# A nanobody against an AlpA family regulator, variant by variant

Target, an AlpA family transcriptional regulator from Actinoplanes: MDLSDVRIMGTAEIAALLNVTPARVSQIADSRKLDFPRPRWEIKAGRVWLAQDVEAWVAEHRPALAEEPEGS

Starting nanobody (VHH): EVQLVESGGGLVQPGGSLTLSCAASGSTDSILITAWYRQAPGKKRELVAGIKTDGSTFYMDSVKGRFTISRDNAKNSVYLQMNSLRAEDTAVYYCAALVPIGHTGISYWGQGTLVTVSS

Modelled complex:
């Protein structure tokens, strides 16, 4: 594994990916129902995820996410 | 911003041991992974070992069982204990830090420390 290939996301990057607010990302990440991937790091600046983990989750859950009981 | 300084390289006989040190300064609480790379003359730089903030470690296959990476948070330092050294371990060893700047990549490198394994 070469570390130059590692892609990461914080809450702001995930919010942009999902087209939701950062507050909604926190709700998604903390939900026991949505099974959002766990962050791979927790540093002073916040939680950090591998981009591939988030992207795989989105591919599996995209329709449900964008339409959580009511549109965006 | 992070600065990394390697030390501990030198000349050692086959079968011998060395400990490399990587001292970090600056915004060290932003480091996600600290890793050792090495580059032998005429070869591509290759990942040797790494340690994540949670303490988990990983190694290239050829050094497993011989090299151990460890961290001392109080000293902001990462160490590579190299045992059972072989001629093919001869290289310049670099410390590298992955920091979340943008979305990718090793963010900071040290200047390197030379390890020579020779009779």
């Amino acid at each position: 594994m070469d570390l130059s290939d590692v892609r990461i996301m914080g809450t702001a990057e995930i919010a942009a990916l999902l087209n939701v607010t950062p507050a909604r990302v926190s709700q998604i990440a903390d939900s026991r129902k949505l099974d959002f991937p766990r962050p791979r790091w927790e540093i002073k600046a916040g939680r950090v995820w591998l981009a591939q983990d988030v992207e795989a989750w989105v591919a599996e859950h995209r329709p449900a996410l964008a339409e959580e009981p009511e549109g965006s | 911003e992070v600065q990394l300084v390697e030390s501990g390289g030198g000349l050692v006989q086959p079968g011998g041991s060395l400990t490399l040190s990587c001292a970090a300064s600056g915004s060290t609480d932003s480091i996600l992974i600290t890793a050792w790379y090495r580059q032998a003359p005429g070869k591509k730089r290759e990942l040797v070992a790494g340690i994540k903030t949670d303490g988990s470690t990983f190694y290239m296959d050829s050094v497993k069982g011989r090299f151990t990476i460890s961290r001392d948070n109080a000293k902001n330092s990462v160490y590579l204990q190299m045992n059972s050294l072989r001629a093919e371990d001869t290289a310049v060893y670099y410390c590298a830090a992955l920091v979340p700047i943008g979305h990718t990549g090793i963010s900071y490198w040290g200047q390197g420390t030379l390890v020579t394994v020779s009779s």

Numbering runs sequentially along each chain rather than by an antibody scheme. Residues belong to the nanobody unless marked as the target's. All structures and binding effects described here were computed, not measured.

The site joined the target's N-terminal stretch, including Met1, Leu3, Val6 and Ile8, to its strand residues Trp41, Ile43 and Val48. These nonpolar side chains were accompanied by the target's charged Asp2, Glu13, Arg40 and Lys44. All three CDR loops made contact, as did framework residues Tyr37 and Leu47. Each variant was built on the best design so far, the incumbent, and compared with it.

## 1. Pro100→Leu + His103→Ser

In CDR3, Pro100 rested on target Ile43. His103 lay against target Glu13 and shared a backbone hydrogen bond with target Ile8.

Predicted binding was improved, and both mutations were carried forward. Leu100 kept the contact with target Ile43, Ser103 traded the backbone bond for a hydrogen bond to target Glu13, and Leu98 reached target Leu3. A hydroxyl suits a carboxylate, and removing proline may have relaxed the loop, but the two effects were not separated.

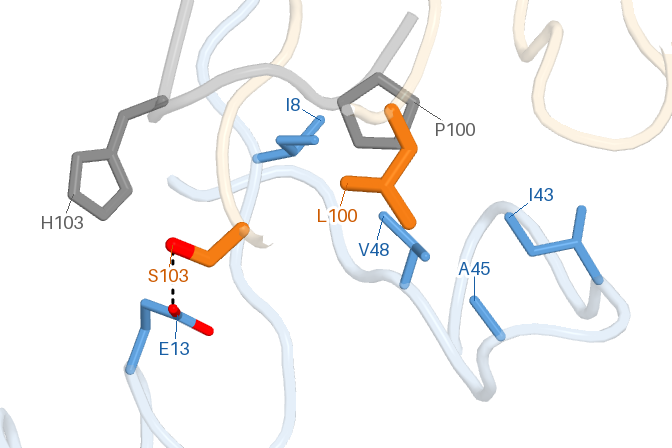
Pro100→Leu + His103→Ser near target Ile8, Glu13 and Ile43, with the old binder laid onto the new pose (old side chains gray, new ones orange, target residues blue). These views use one predicted model apiece and draw its polar contacts as dashes; the text goes by what most predictions agree on, which may be fewer bonds.

## 2. Lys52→Tyr

Lys52 in CDR2 held its positive charge close to target Arg40.

This variant ranked higher and became the incumbent. Tyr52 packed against target Arg40 and Trp41, and that arginine gained a salt bridge from Asp54 and a hydrogen bond from Ser56. Ala35 also met target Leu3, while Leu32 left target Ile43. The ring probably relieved charge repulsion while offering a broad face to two flat side chains.

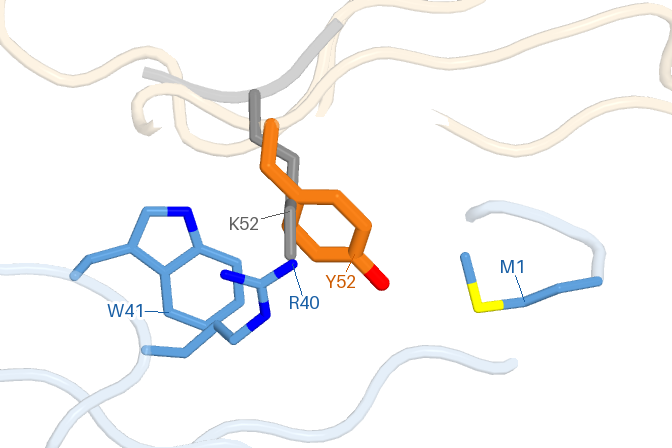
Lys52→Tyr beside target Met1, Arg40 and Trp41.

## 3. Asp29→Ser + Gly105→Gln

Asp29 in CDR1 formed a salt bridge with target Lys44, while Gly105 in CDR3 only grazed target Ile8.

The result was a far poorer predicted binder and was set aside. Ser29 found no lasting partner. Gln105 lay on target Ile8 and hydrogen-bonded to the backbone of target Val6. A long side chain may have strained CDR3 despite these gains, although this pair alone could not locate the cost.

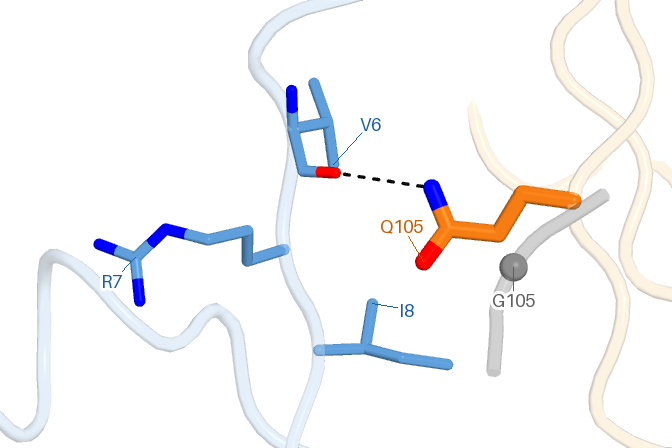
Gly105→Gln beside target Val6, Arg7 and Ile8.

## 4. Leu32→Phe + Ser103→Gly

Leu32 in CDR1 sat against target Ile8 and Trp41, its backbone hydrogen-bonded to the latter. Ser103 bonded to target Glu13.

Predicted binding was greatly reduced, so the incumbent stayed. The variant could not be placed reliably on the target. Phenylalanine may have been too bulky, and glycine lacks serine's hydroxyl, so either change could have contributed.

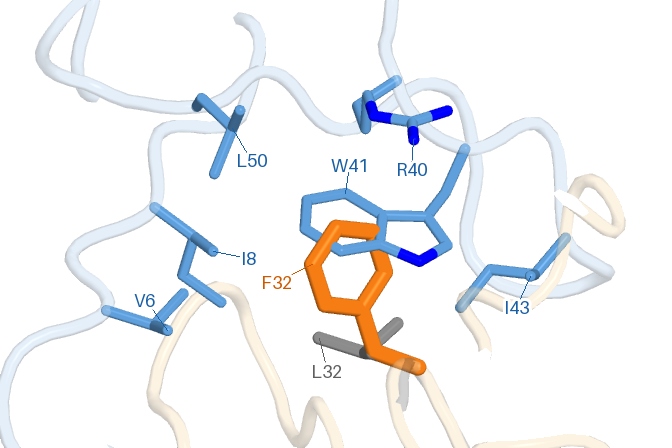
Leu32→Phe among target Ile8, Trp41 and Ile43, with the variant laid onto the earlier design's pose.

## 5. Tyr52→Asp + Ser103→Arg

Tyr52 covered target Arg40 and Trp41, and Ser103 held its hydrogen bond to target Glu13.

The pair underperformed badly in silico and was dropped. Yet Asp52 formed a salt bridge with target Arg40 and a hydrogen bond to target Trp41, and Arg103 paired with target Glu13. Elsewhere, Tyr37 lost target Asp2 and Ala35 lost target Leu3. Charged groups must shed water to pair, and the new bridges may not have repaid that cost and the lost packing.

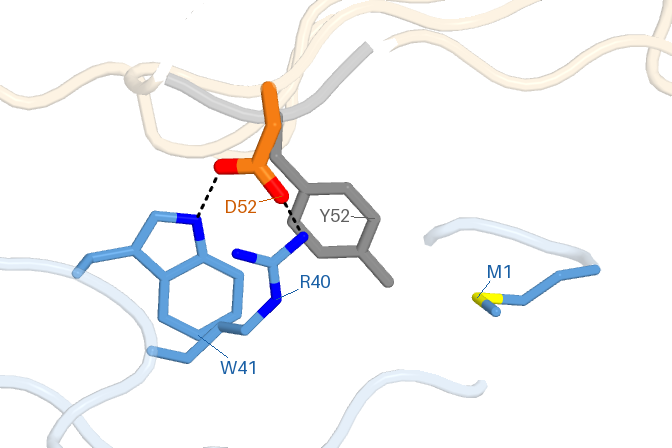
Tyr52→Asp with target Met1, Arg40 and Trp41.

## 6. Asp54→Leu + Gly55→Arg

In CDR2, Asp54 made a salt bridge with target Arg40, whereas Gly55 had no consistent contact.

This variant ranked far lower and was not kept. Leu54 merely brushed target Arg40, Arg55 found no partner, and both Tyr52 and Ser56 lost hold of the target arginine. Removing a negative charge and adding a positive one plausibly undid this cluster, though losing glycine could also have distorted the turn.

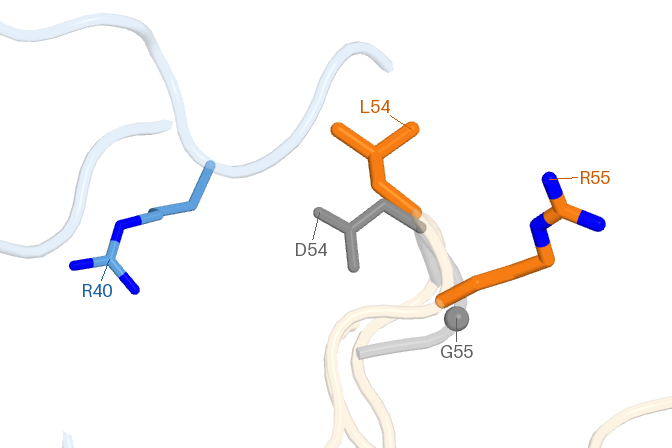
Asp54→Leu + Gly55→Arg near target Arg40.

## 7. Leu32→Ile

Leu32, lying on target Ile8 and Trp41, was exchanged for its isomer.

The mutation was predicted to be very harmful, and leucine stayed. No dependable model of the complex emerged. Isoleucine has the same size but branches nearer the backbone, which suggests that this position depended on shape as well as hydrophobicity.

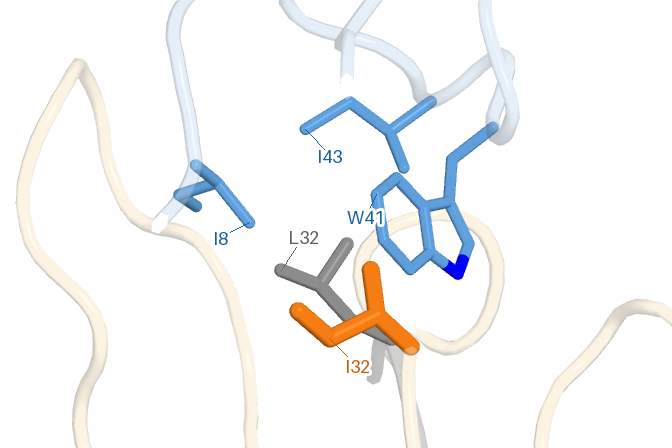
Leu32→Ile with target Ile8, Trp41 and Ile43.

## 8. Asp29→Thr + Tyr52→Leu

Asp29 paired with target Lys44, and Tyr52 lay across target Arg40 and Trp41.

Predicted binding was sharply reduced, and neither mutation was retained. The variant's placement was too uncertain to read contacts from. Leucine may be a poor substitute for a flat ring, but the change at position 29 confounded that reading.

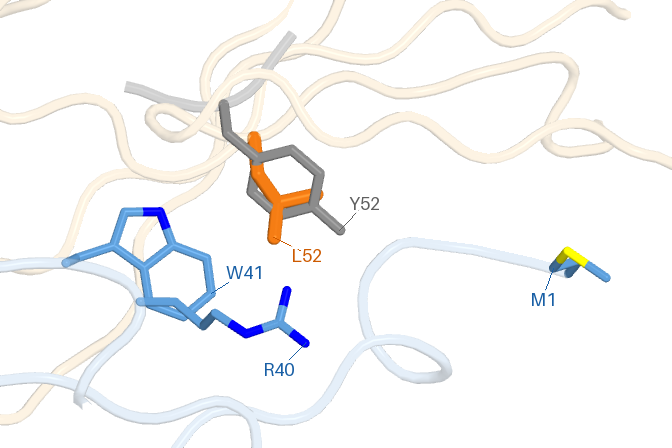
Tyr52→Leu near target Met1, Arg40 and Trp41.

## 9. Leu98→Met

Leu98 in CDR3 touched both Leu3 and Val6 of the target.

The variant ranked lower, leaving the incumbent in place. Met98 kept target Val6 but lost target Leu3, and Thr53 gained a hydrogen bond to target Trp41. Leucine's forked tip probably spanned the two nonpolar residues better than an unbranched chain.

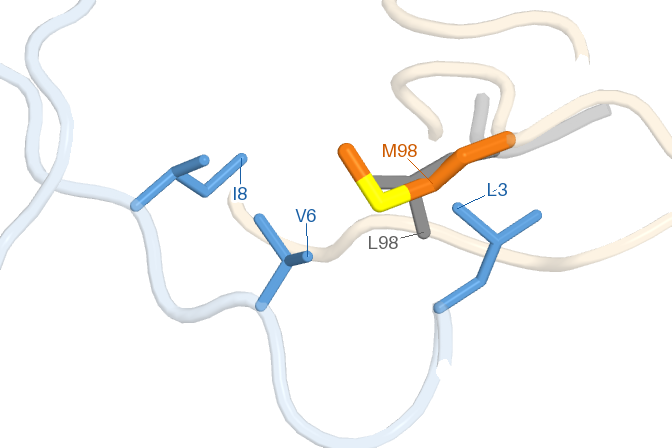
Leu98→Met beside target Leu3, Val6 and Ile8.

## 10. Ser30→Asn + Phe58→Met

Ser30 in CDR1 skimmed target Ile43, and Phe58 in CDR2 rested on target Met1.

Predicted binding was essentially unchanged, and the incumbent remained. Asn30 lightly touched target Ile43 and Ala45, Met58 preserved the contact with target Met1, and Tyr37 lost its packing on target Asp2. Position 58 apparently accepted another large nonpolar side chain.

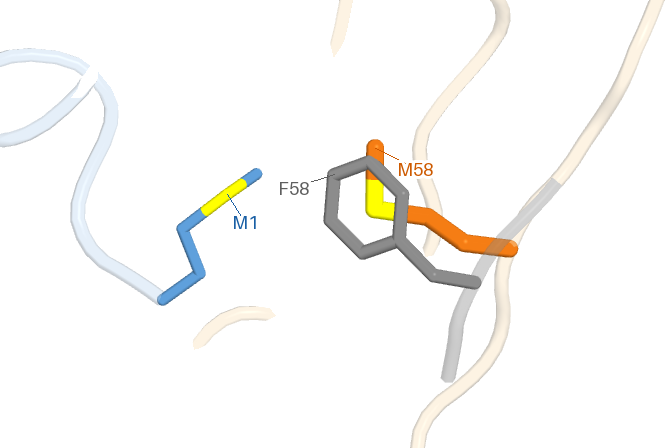
Phe58→Met next to target Met1.

## 11. Gly105→Gln

Gly105, which scarcely reached target Ile8, was now mutated alone.

This was a much poorer predicted binder, so glycine stayed. Gln105 again bonded to the backbone of target Val6. Contacts appeared elsewhere, including Leu100 with target Ile8, but Ile33 left target Trp41 and Asp29 lost its salt bridge. Glycine's small size or backbone freedom may have helped CDR3 sit properly. This mutation could by itself account for variant 3.

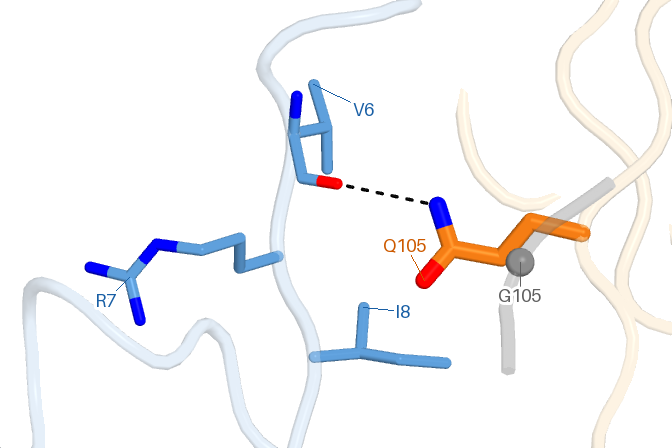
Gly105→Gln with target Val6, Arg7 and Ile8.

## 12. Ser30→Met + Thr53→Ser

Ser30 made glancing contact with target Ile43, while Thr53 in CDR2 leaned on target Trp41.

The pair was predicted to be harmless but offered no gain and was not adopted. Met30 reached target Ala45, Ser53 hardly touched target Trp41, and Asp29 lost its salt bridge to target Lys44. These changes were presumably minor or offset each other.

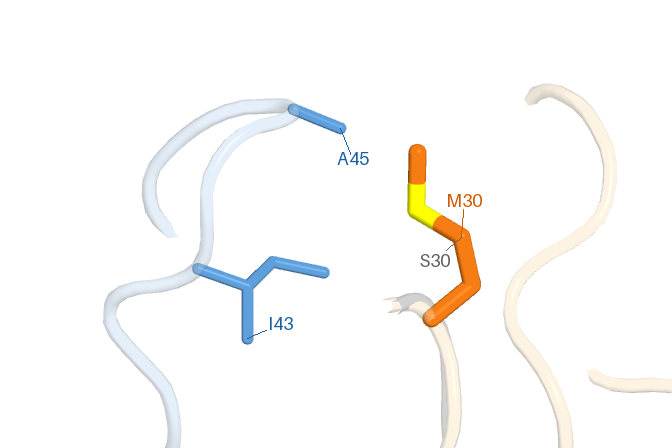
Ser30→Met near target Ile43 and Ala45.

## 13. Leu32→Tyr

Leu32 still occupied its place against target Ile8 and Trp41.

With tyrosine there, the design ranked far lower and was discarded. It had no trustworthy docked structure. As with phenylalanine, a rigid ring probably fitted poorly where leucine had sat.

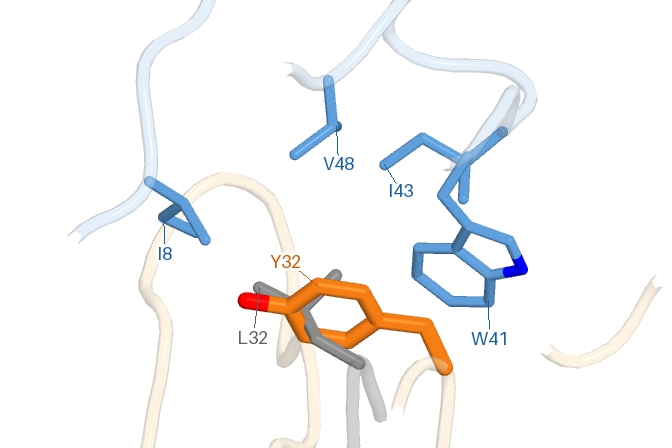
Leu32→Tyr among target Ile8, Trp41, Ile43 and Val48.

## 14. Tyr52→Phe + Gly105→Pro

Tyr52 contacted target Arg40 and Trp41, and Gly105 lay at the edge of target Ile8.

The variant underperformed in silico and was not carried forward. Phe52 kept target Trp41 but exchanged target Arg40 for target Met1. Pro105 and Leu100 met target Ile8, while Leu32 lost it. Proline may have shifted the loop at Leu32's expense, though the missing hydroxyl could also have mattered.

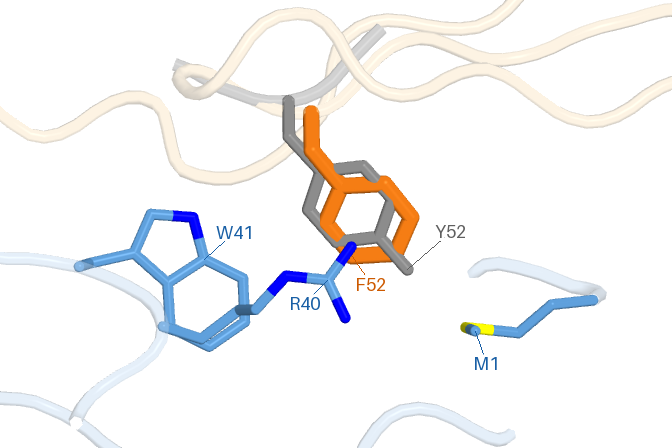
Tyr52→Phe beside target Met1, Arg40 and Trp41.

## 15. Asp29→Gln + Thr104→Asn

Asp29 lay against target Lys44 in a salt bridge, and Thr104 in CDR3 brushed target Ile8.

Predicted binding was reduced, and the incumbent held. Gln29 only grazed target Ile43 and Lys44, while Asn104 remained as marginal as threonine. Looser contact at position 29 may have contributed, but variant 12 had lost the salt bridge without a net penalty, so the cause stayed unclear.

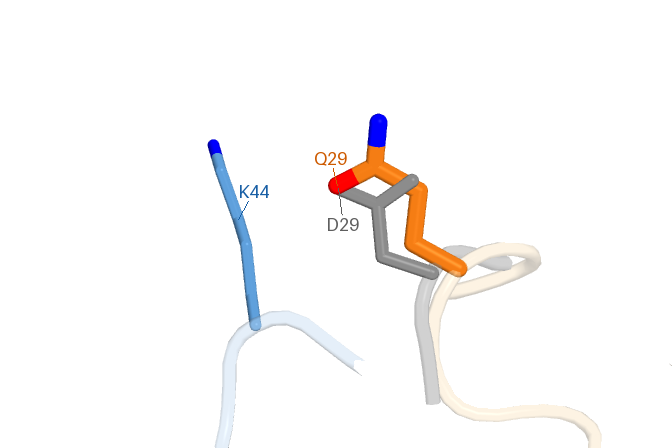
Asp29→Gln next to target Lys44.

## 16. Thr53→Ser + Ser107→Ile

Thr53 rested on target Trp41, and Ser107 in CDR3 just reached target Leu3.

This variant outperformed the incumbent in silico and replaced it. Ile107 packed against target Leu3 and Ser4, whereas Ser53 only skimmed target Trp41. Leu32 regained target Ile43, although Asp29 lost its salt bridge and Leu47 left target Met1. Added nonpolar packing by Ile107 is a plausible explanation, but neither mutation was tested alone.

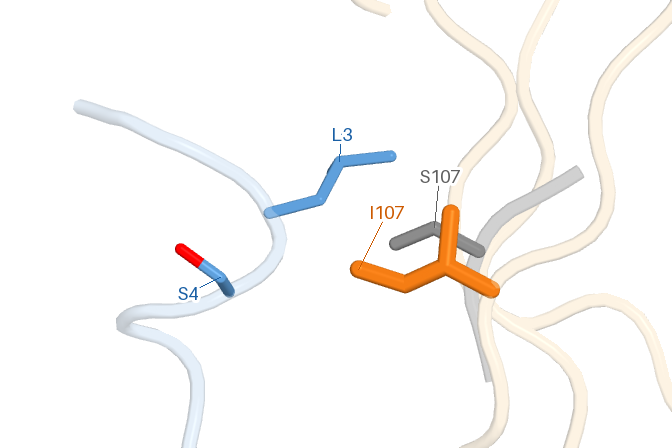
Ser107→Ile beside target Leu3 and Ser4.

## The final design

Variant 16 was the best overall and ranked far higher than the start. It carried Lys52→Tyr + Thr53→Ser + Pro100→Leu + His103→Ser + Ser107→Ile, and its interface was predicted with confidence.

Final sequence: EVQLVESGGGLVQPGGSLTLSCAASGSTDSILITAWYRQAPGKKRELVAGIYSDGSTFYMDSVKGRFTISRDNAKNSVYLQMNSLRAEDTAVYYCAALVLIGSTGIIYWGQGTLVTVSS

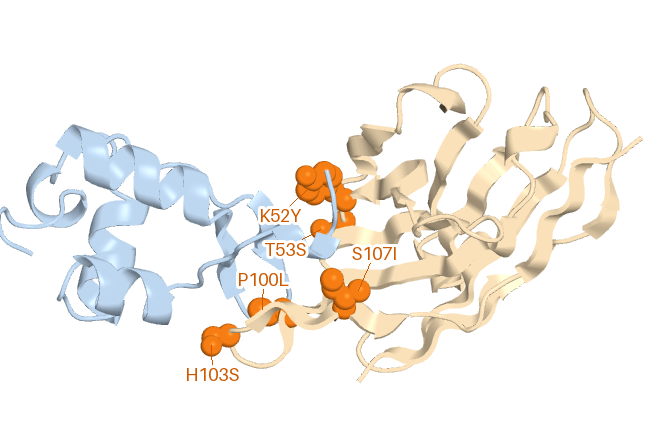
The whole final complex, with the target pale blue, the binder pale orange and side chains that differ from the start as orange spheres.

## What this target wants from a binder

The predictions favored well-fitted nonpolar side chains on two patches. On the target's Ile8, Trp41 and Ile43, position 32 needed leucine among the residues tried, supported by Ile33 and Leu100. Around target Leu3, leucine was preferred to methionine at 98, alongside Ile33, Ala35, Ile107 and the hydrogen-bonding Tyr37.

At target Arg40, they favored tyrosine at 52, with acidic Asp54 and the Ser56 hydroxyl nearby. Small, polar Ser103 served target Glu13. Positions 30, 53 and 58 appeared tolerant, and the salt bridge to target Lys44 seemed dispensable, although every pair that replaced Asp29 ranked lower.

The predictions argued against positive charge near target Arg40, aromatic or β-branched residues at 32, and replacing Gly105. Extra hydrogen bonds and salt bridges did not improve predicted binding in the variants that gave up packing by Ile33 or Tyr37.